The chemical problem at this site was to cover a small greasy patch while accommodating the charges around it. The target, a protein from Sulfolobaceae containing a tRNA intron endonuclease catalytic domain, presented a helix bearing both nonpolar and charged side chains, flanked by strands and lysine-rich loops. The binder was an antibody Fv.

Target sequence: MAENNDIDKFIVINDLKQRGKKGRISGKYIYLESGNRKYIIKTINENNKVNIREIEDFVSFSSKIDKESVIAIVDKYGDVSYYFLSEIKLNKKGE

Starting design: VH: EVQLVESGGGLVQPGGSLRLSCAASGYTFTDYFIHWVRQAPGKGLEWIGGIFPEFGTKIFSPKFKGRFTISADTSKNTAYLQMNSLRAEDTAVYYCARDTISHGMDYWGQGTLVTVSS VL: DIQMTQSPSSLSASVGDRVTITCRASSSDIGGFLHWYQQKPGKAPKLLIYSVDTLESGVPSRFSGSRSGTDFTLTISSLQPEDFATYYCQQSYRLYTFGQGTKVEIK

Structure prediction before any mutation:
Amino acid sequence: MAENNDIDKFIVINDLKQRGKKGRISGKYIYLESGNRKYIIKTINENNKVNIREIEDFVSFSSKIDKESVIAIVDKYGDVSYYFLSEIKLNKKGE
Amino acid sequence: EVQLVESGGGLVQPGGSLRLSCAASGYTFTDYFIHWVRQAPGKGLEWIGGIFPEFGTKIFSPKFKGRFTISADTSKNTAYLQMNSLRAEDTAVYYCARDTISHGMDYWGQGTLVTVSS
Amino acid sequence: DIQMTQSPSSLSASVGDRVTITCRASSSDIGGFLHWYQQKPGKAPKLLIYSVDTLESGVPSRFSGSRSGTDFTLTISSLQPEDFATYYCQQSYRLYTFGQGTKVEIK
């Protein structure tokens, strides 16, 4: 089963539009401004494996362009789930 | 074929200003960071800063913030480094490089020499 | 500000030697955002290894990268005449920082 990221991005754009949001596709990602916040969205098809380095790269890129990271998962029915990512740092024990 | 070509180097007096250009071709200019990296004669590589042309987002080494500015013109696929209040220690070859984030700086220009001397 | 300290600053080696160059990060946070570049005199740097251990296209398999904690290592298993150059590490986790370079010279 081959991933088609272009189709998934169009599915996400349409889902955002149904939620009253106007996303813009550019390159690998979707960009969105909503409520004075700026988002970058990486689309993932639920049937594709995702290397953790891809997520790390995405978060690194989003931080360098000062946008909030969002993962959009597209299922086989075309439904979209959105997950916000943030960096979590754990304190060293005994500090 | 990805190409980056720097231009605008030359001789300038201390306190002067100079604008370097980085003309990019062979890829979608707005999809990648473009960085400026310099190398003084006999010395190592020093990152100056970069720009993401789609949004004009700039990041800088703290050392260069304030004296140097970076811009891009997406209609010309060109990034610029504006250098002000130049000093002798700014004498270097200046490179531009494309950044893939995940794969490092995969394409570099051949550099342009800036000499700051009276 | 993340500093990258390379060692040694220079080394002399013969064709066929195993060469090891080390780059130490001042912070454990850089993860896999570590890259290696090769530069020959009068030329721009060339990406050699990215993300610690992945060879850039066209780079010979005698080159390898590894990590142990905050120490990152570039290894050339059998040095060839075209490998005499200066090598730089570079982190891209927080801003961008190059190591100071390691010059590999013919003995």

Numbering runs sequentially along each chain rather than by an antibody scheme, and binder residues are always marked heavy or light. All structures were predicted, and every effect came from comparing computed interface scores, with nothing measured.

At the start, heavy Phe33, Phe52, Phe55, Thr57 and Ile101 gathered around the target's Phe61 and Ile65, while heavy Glu54 formed a salt bridge with target Arg24. Light Phe33 lay along the same helix, and light Ser92 and Tyr96 hydrogen-bonded to target Lys64.

The first mutant combined heavy Phe55 to Tyr, light Phe33 to Tyr and light Tyr96 to Gln, and the modelled interface deteriorated sharply. Heavy Phe55 had rested against the target's Tyr31, Ile65 and Lys67, light Phe33 against its Glu56, Asp57 and Ser60, and light Tyr96 against its Lys64. All became more polar, and the complex could no longer be placed reliably. No one mutation could be blamed.

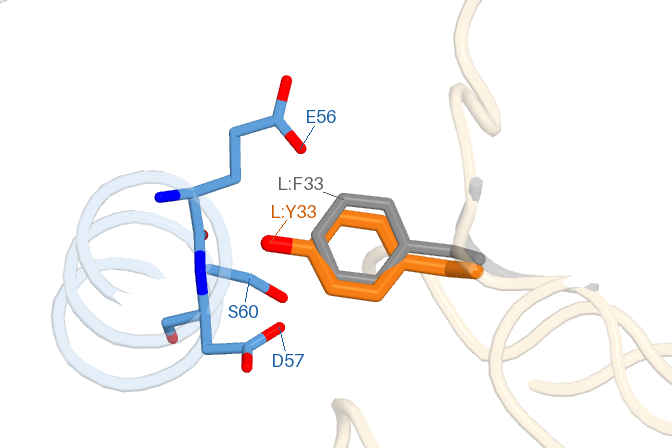
Light Phe33 to Tyr, overlaid on the earlier pose near target Glu56, Asp57 and Ser60, with the old side chain gray, the new one orange and the target's residues blue. These views use one predicted model apiece and draw its polar contacts as dashes; some don't hold up in repeat predictions, and the text doesn't count them.

Heavy Phe55 to Leu, on its own, was inferior by the score. Leucine kept the hydrophobic character but gave up the flat ring that had met target Tyr31, Ile65 and Lys67. The pose became uncertain, suggesting that greasiness alone was insufficient at this CDR-H2 position.

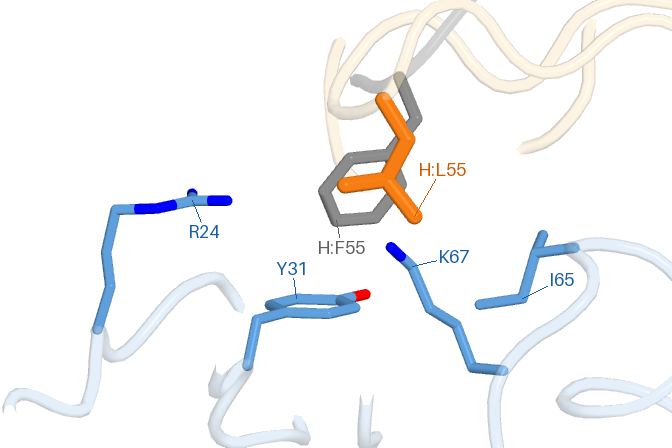
Heavy Phe55 to Leu, with target Arg24, Tyr31, Ile65 and Lys67.

The calculation strongly disfavored heavy Phe52 to Val. This CDR-H2 ring had covered the target's Phe61 and Ile65, and a short, branched valine probably could not reach across them. No dependable binding arrangement emerged.

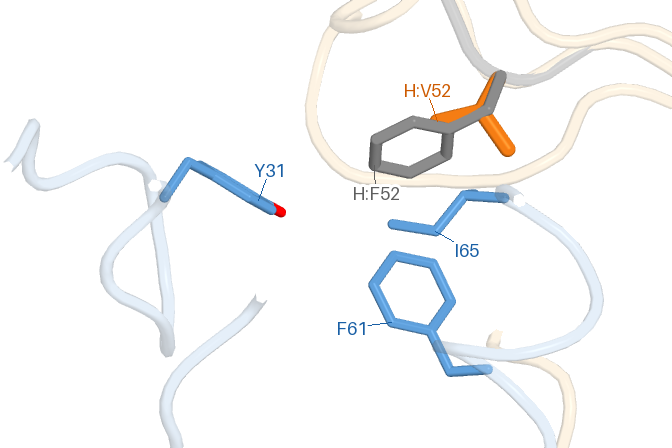
Heavy Phe52 to Val, superimposed on the earlier pose beside target Tyr31, Phe61 and Ile65.

Heavy Thr57 to Gly was predicted to diminish binding greatly. The threonine had touched target Ile65, and without it the docking was unresolved. Glycine both removes a side chain and loosens the backbone, and either might have unsettled CDR-H2.

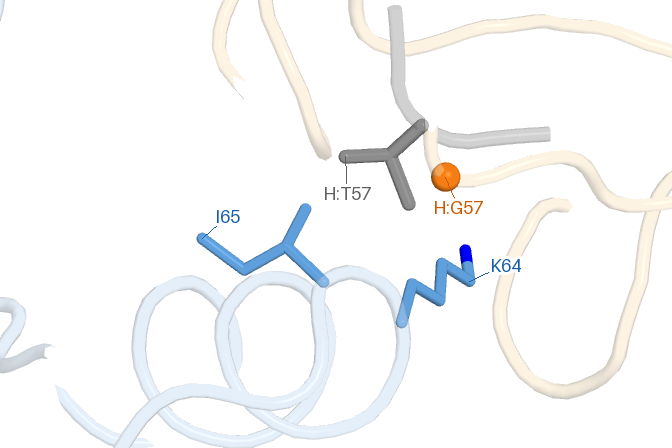
Heavy Thr57 to Gly, with target Lys64 and Ile65.

With heavy Phe55 to Trp, the mutant was far inferior by the score and had no trustworthy pose. Tryptophan is aromatic but bulkier. Taken with the leucine result, this suggested that the space by target Tyr31, Ile65 and Lys67 suited the particular size and shape of a phenyl ring.

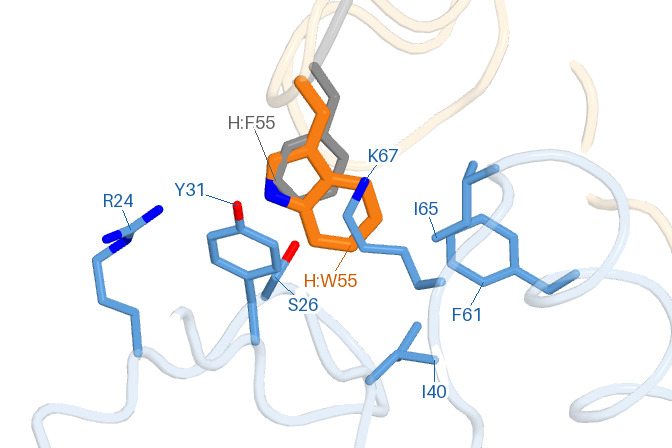
Heavy Phe55 to Trp, among target residues including Tyr31, Phe61, Ile65 and Lys67.

Heavy His103 to Leu together with light Tyr93 to Lys improved the modelled interface, and this mutant became the working design. In CDR-L3, the tyrosine had only grazed target Lys64, whereas the lysine formed a salt bridge with target Glu87. Light Asp29 also came close to that glutamate, a pairing of like charges. Heavy position 103 had no consistent target contact before or after. The salt bridge was a plausible source of the gain, but the mutations were not tested separately.

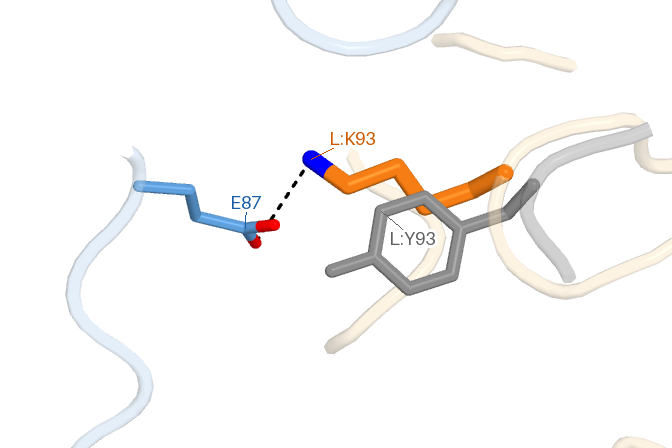
Light Tyr93 to Lys, with target Glu87.

Light Asp29 to Glu left the score essentially unchanged and was not kept. The longer CDR-L1 side chain retained the salt bridge to target Lys89, lay against that lysine and no longer crowded target Glu87. These seemingly helpful changes brought no net benefit.

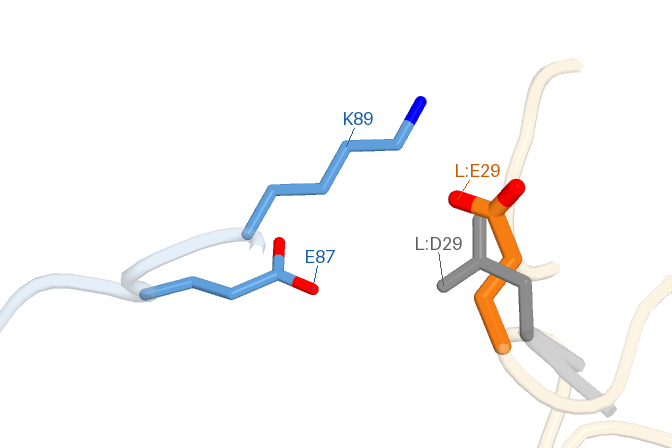
Light Asp29 to Glu, with target Glu87 and Lys89.

Heavy Ile101 to Asp was predicted to boost binding and entered the working design. The CDR-H3 isoleucine had leaned on target Ser60, Phe61 and Lys64, while the aspartate instead formed a salt bridge with Lys28 in a target loop. Heavy Ser102 lost its contact with target Asp57. At this edge of the nonpolar patch, a charge pair was apparently worth more than the packing it replaced.

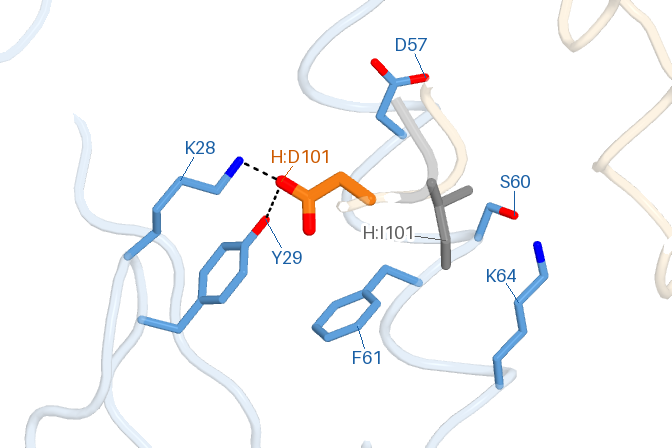
Heavy Ile101 to Asp, with nearby target residues including Lys28, Ser60, Phe61 and Lys64.

Light Phe33 to Leu was disfavored by the calculation. The CDR-L1 ring had by now spanned target Arg53, Glu56, Asp57 and Ser60, but leucine reached only Asp57. Hydrogen bonds from light Gly32 and Ser51 to target Arg53 disappeared, as did that from light Tyr96 to target Lys64. Light Lys93 newly touched target Ser60, which evidently did not make up for the thinner coverage of the helix.

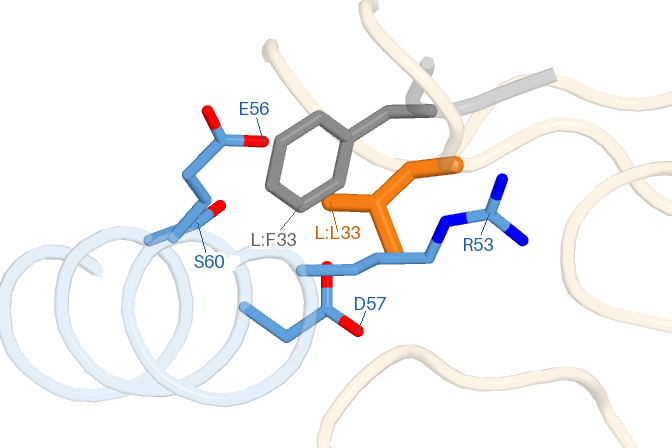
Light Phe33 to Leu, with target Arg53, Glu56, Asp57 and Ser60.

When heavy Thr100 to Trp, heavy Asp101 to Leu and light Ser51 to Tyr were combined, the modelled interface deteriorated severely. These mutations removed the charge that paired with target Lys28, replaced a serine hydrogen-bonded to target Arg53, and added bulk at heavy position 100, which had lacked lasting contact. The pose was too uncertain to show which mattered.

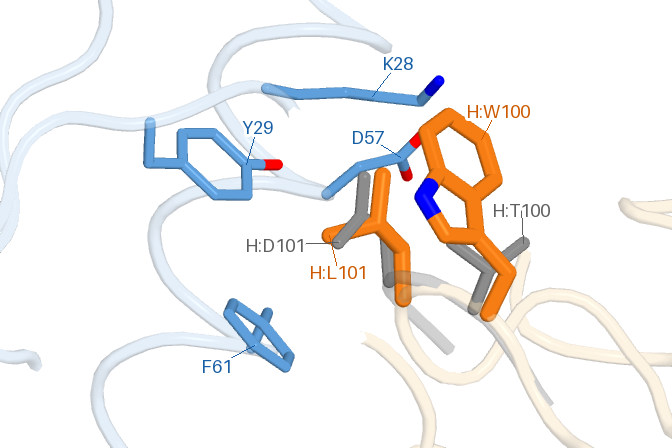
Heavy Asp101 to Leu and heavy Thr100 to Trp, with target Lys28, Tyr29, Asp57 and Phe61.

A mutant carrying heavy Phe33 to Asp and light Lys93 to Arg was heavily disfavored and could not be docked with confidence. Arginine preserved the positive charge that had paired with target Glu87. Aspartate, however, put a charge where a CDR-H1 ring had covered target Phe61, Lys64 and Ile65. Burying a carboxylate is costly, making it the likelier cause, though this was not isolated.

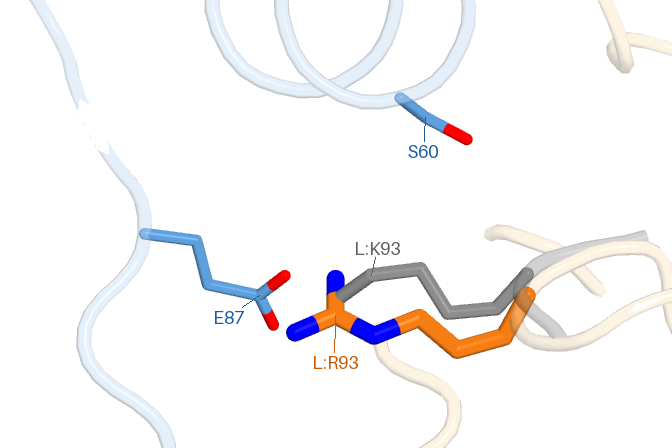
Light Lys93 to Arg, laid over the earlier pose near target Ser60 and Glu87.

Heavy Phe55 to Gly was predicted to diminish binding substantially. The ring's contacts with target Tyr31 and Lys67 vanished, and heavy Glu54 settled against that tyrosine instead. Around target Arg53, light Gly32 and Phe33 let go, light Ser51 switched to a backbone hydrogen bond, and light Asp53 gained a salt bridge. Removing the ring thus seemed to shift contacts well beyond its own site.

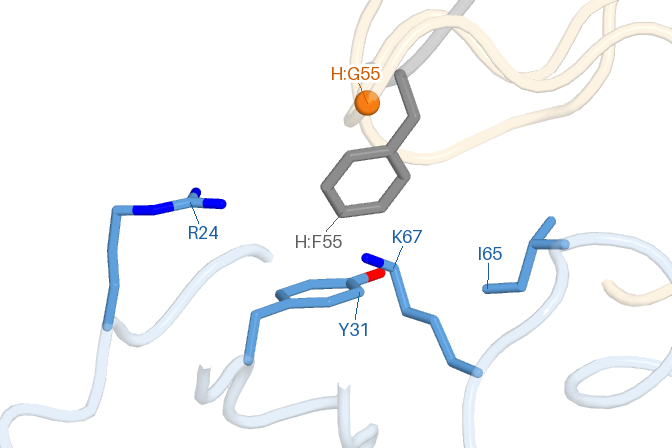
Heavy Phe55 to Gly, with target Arg24, Tyr31, Ile65 and Lys67.

Light Ser51 to Thr proved inferior by the score. The CDR-L2 serine had hydrogen-bonded to target Arg53, which threonine merely brushed. The arginine engaged light Asp53 and Thr54 instead, losing light Gly32 and Phe33. The added methyl group may have displaced it, and the new salt bridge and hydrogen bond did not compensate.

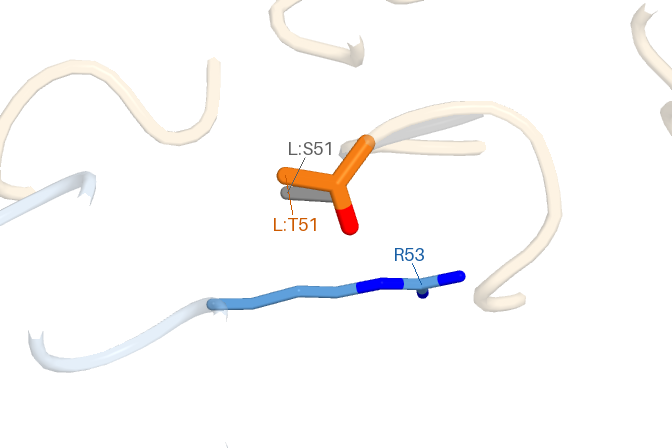
Light Ser51 to Thr, with target Arg53.

Heavy Gly104 to Ala, light Gly32 to Tyr and light Phe33 to Leu were together favored by the calculation, and all were carried forward. Light Gly32 had offered only a backbone hydrogen bond to target Arg53. The tyrosine lay against the target's Arg53 and Glu56 and hydrogen-bonded to the arginine's backbone, while light Leu33 kept only faint contact with target Asp57 and Ser60. Heavy Ala104, like the glycine, had no persistent contact, but heavy Leu103 now met target Ser60 and Phe61, and heavy Asp101 nestled against target Lys28. Hydrogen bonds from light Ser51 to target Arg53 and from light Tyr96 to target Lys64 were lost. Since the leucine had been disfavored alone, the tyrosine may have taken over the old ring's role, although the alanine could also have contributed.

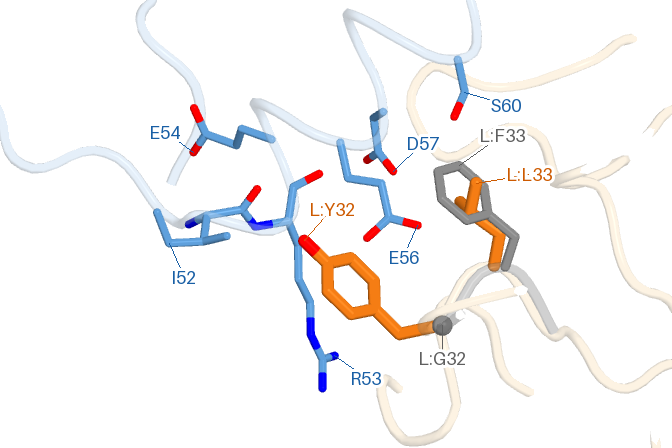
Light Phe33 to Leu and light Gly32 to Tyr, with target residues including Arg53, Glu56, Asp57 and Ser60.

The combination of heavy Phe55 to Trp, heavy Leu103 to Pro and light Ser51 to Asp was far inferior by the score, with no reliable pose. It altered residues touching target Tyr31 and Lys67, Ser60 and Phe61, and Arg53, respectively. The tryptophan had already been strongly disfavored alone, so little could be learned about the other mutations.

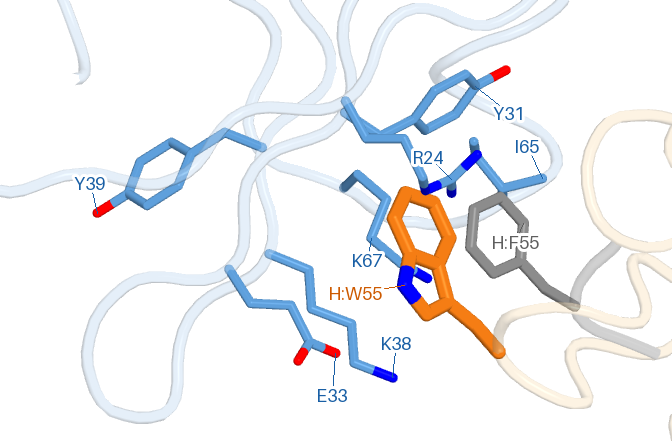
Heavy Phe55 to Trp, among target residues including Arg24, Tyr31, Ile65 and Lys67.

With heavy Asp106 to Ala, the modelled interface improved, and the mutation was retained. Neither residue consistently touched the target, yet heavy Glu54 gained a hydrogen bond to target Ser26, and light Lys93 a backbone hydrogen bond to target Ser60. The effect was presumably indirect, perhaps through the shape of CDR-H3, and the contacts did not establish how it arose.

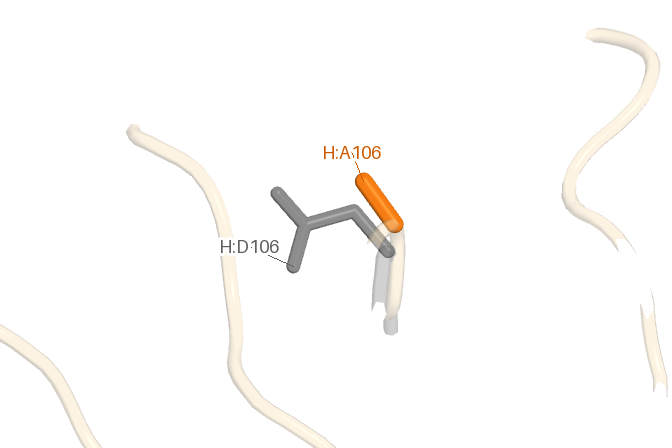
Heavy Asp106 to Ala, with no target residue near enough to be drawn.

That mutant was the best design overall, far superior to the start by the score and with a confidently predicted interface. It carried heavy Asp101, Leu103, Ala104 and Ala106, and light Tyr32, Leu33 and Lys93.

Final design: VH: EVQLVESGGGLVQPGGSLRLSCAASGYTFTDYFIHWVRQAPGKGLEWIGGIFPEFGTKIFSPKFKGRFTISADTSKNTAYLQMNSLRAEDTAVYYCARDTDSLAMAYWGQGTLVTVSS VL: DIQMTQSPSSLSASVGDRVTITCRASSSDIGYLLHWYQQKPGKAPKLLIYSVDTLESGVPSRFSGSRSGTDFTLTISSLQPEDFATYYCQQSKRLYTFGQGTKVEIK

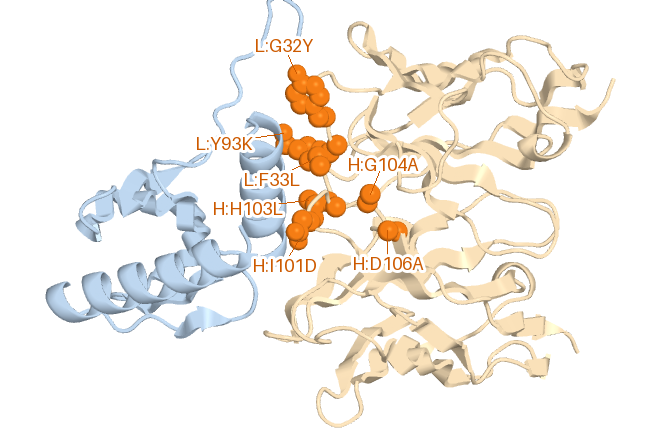
The whole final complex, with the target pale blue, the binder pale orange and side chains that differ from the start as orange spheres.

The predictions favored a nonpolar center over target Phe61 and Ile65, built from heavy Phe33, Phe52 and Thr57 and joined by heavy Leu103. Beside target Tyr31 and Lys67, they preferred phenylalanine at heavy position 55 to smaller and larger replacements alike. At the rim, the favored designs offered complementary charges: heavy Asp101 for target Lys28, heavy Glu54 for target Arg24, light Asp53 for target Arg53, and light Lys93 and Arg94 for target Glu87, though only the first was tested alone. They also kept an aromatic ring at light position 32 or 33 against the helix near target Arg53 and Glu56, and had alanine rather than aspartate at heavy position 106. The changes to avoid, by these calculations, were trimming the CDR-H2 contacts, resizing heavy Phe55, branching light Ser51, removing the CDR-L1 ring without supplying another and, less certainly, placing a charge in the nonpolar center.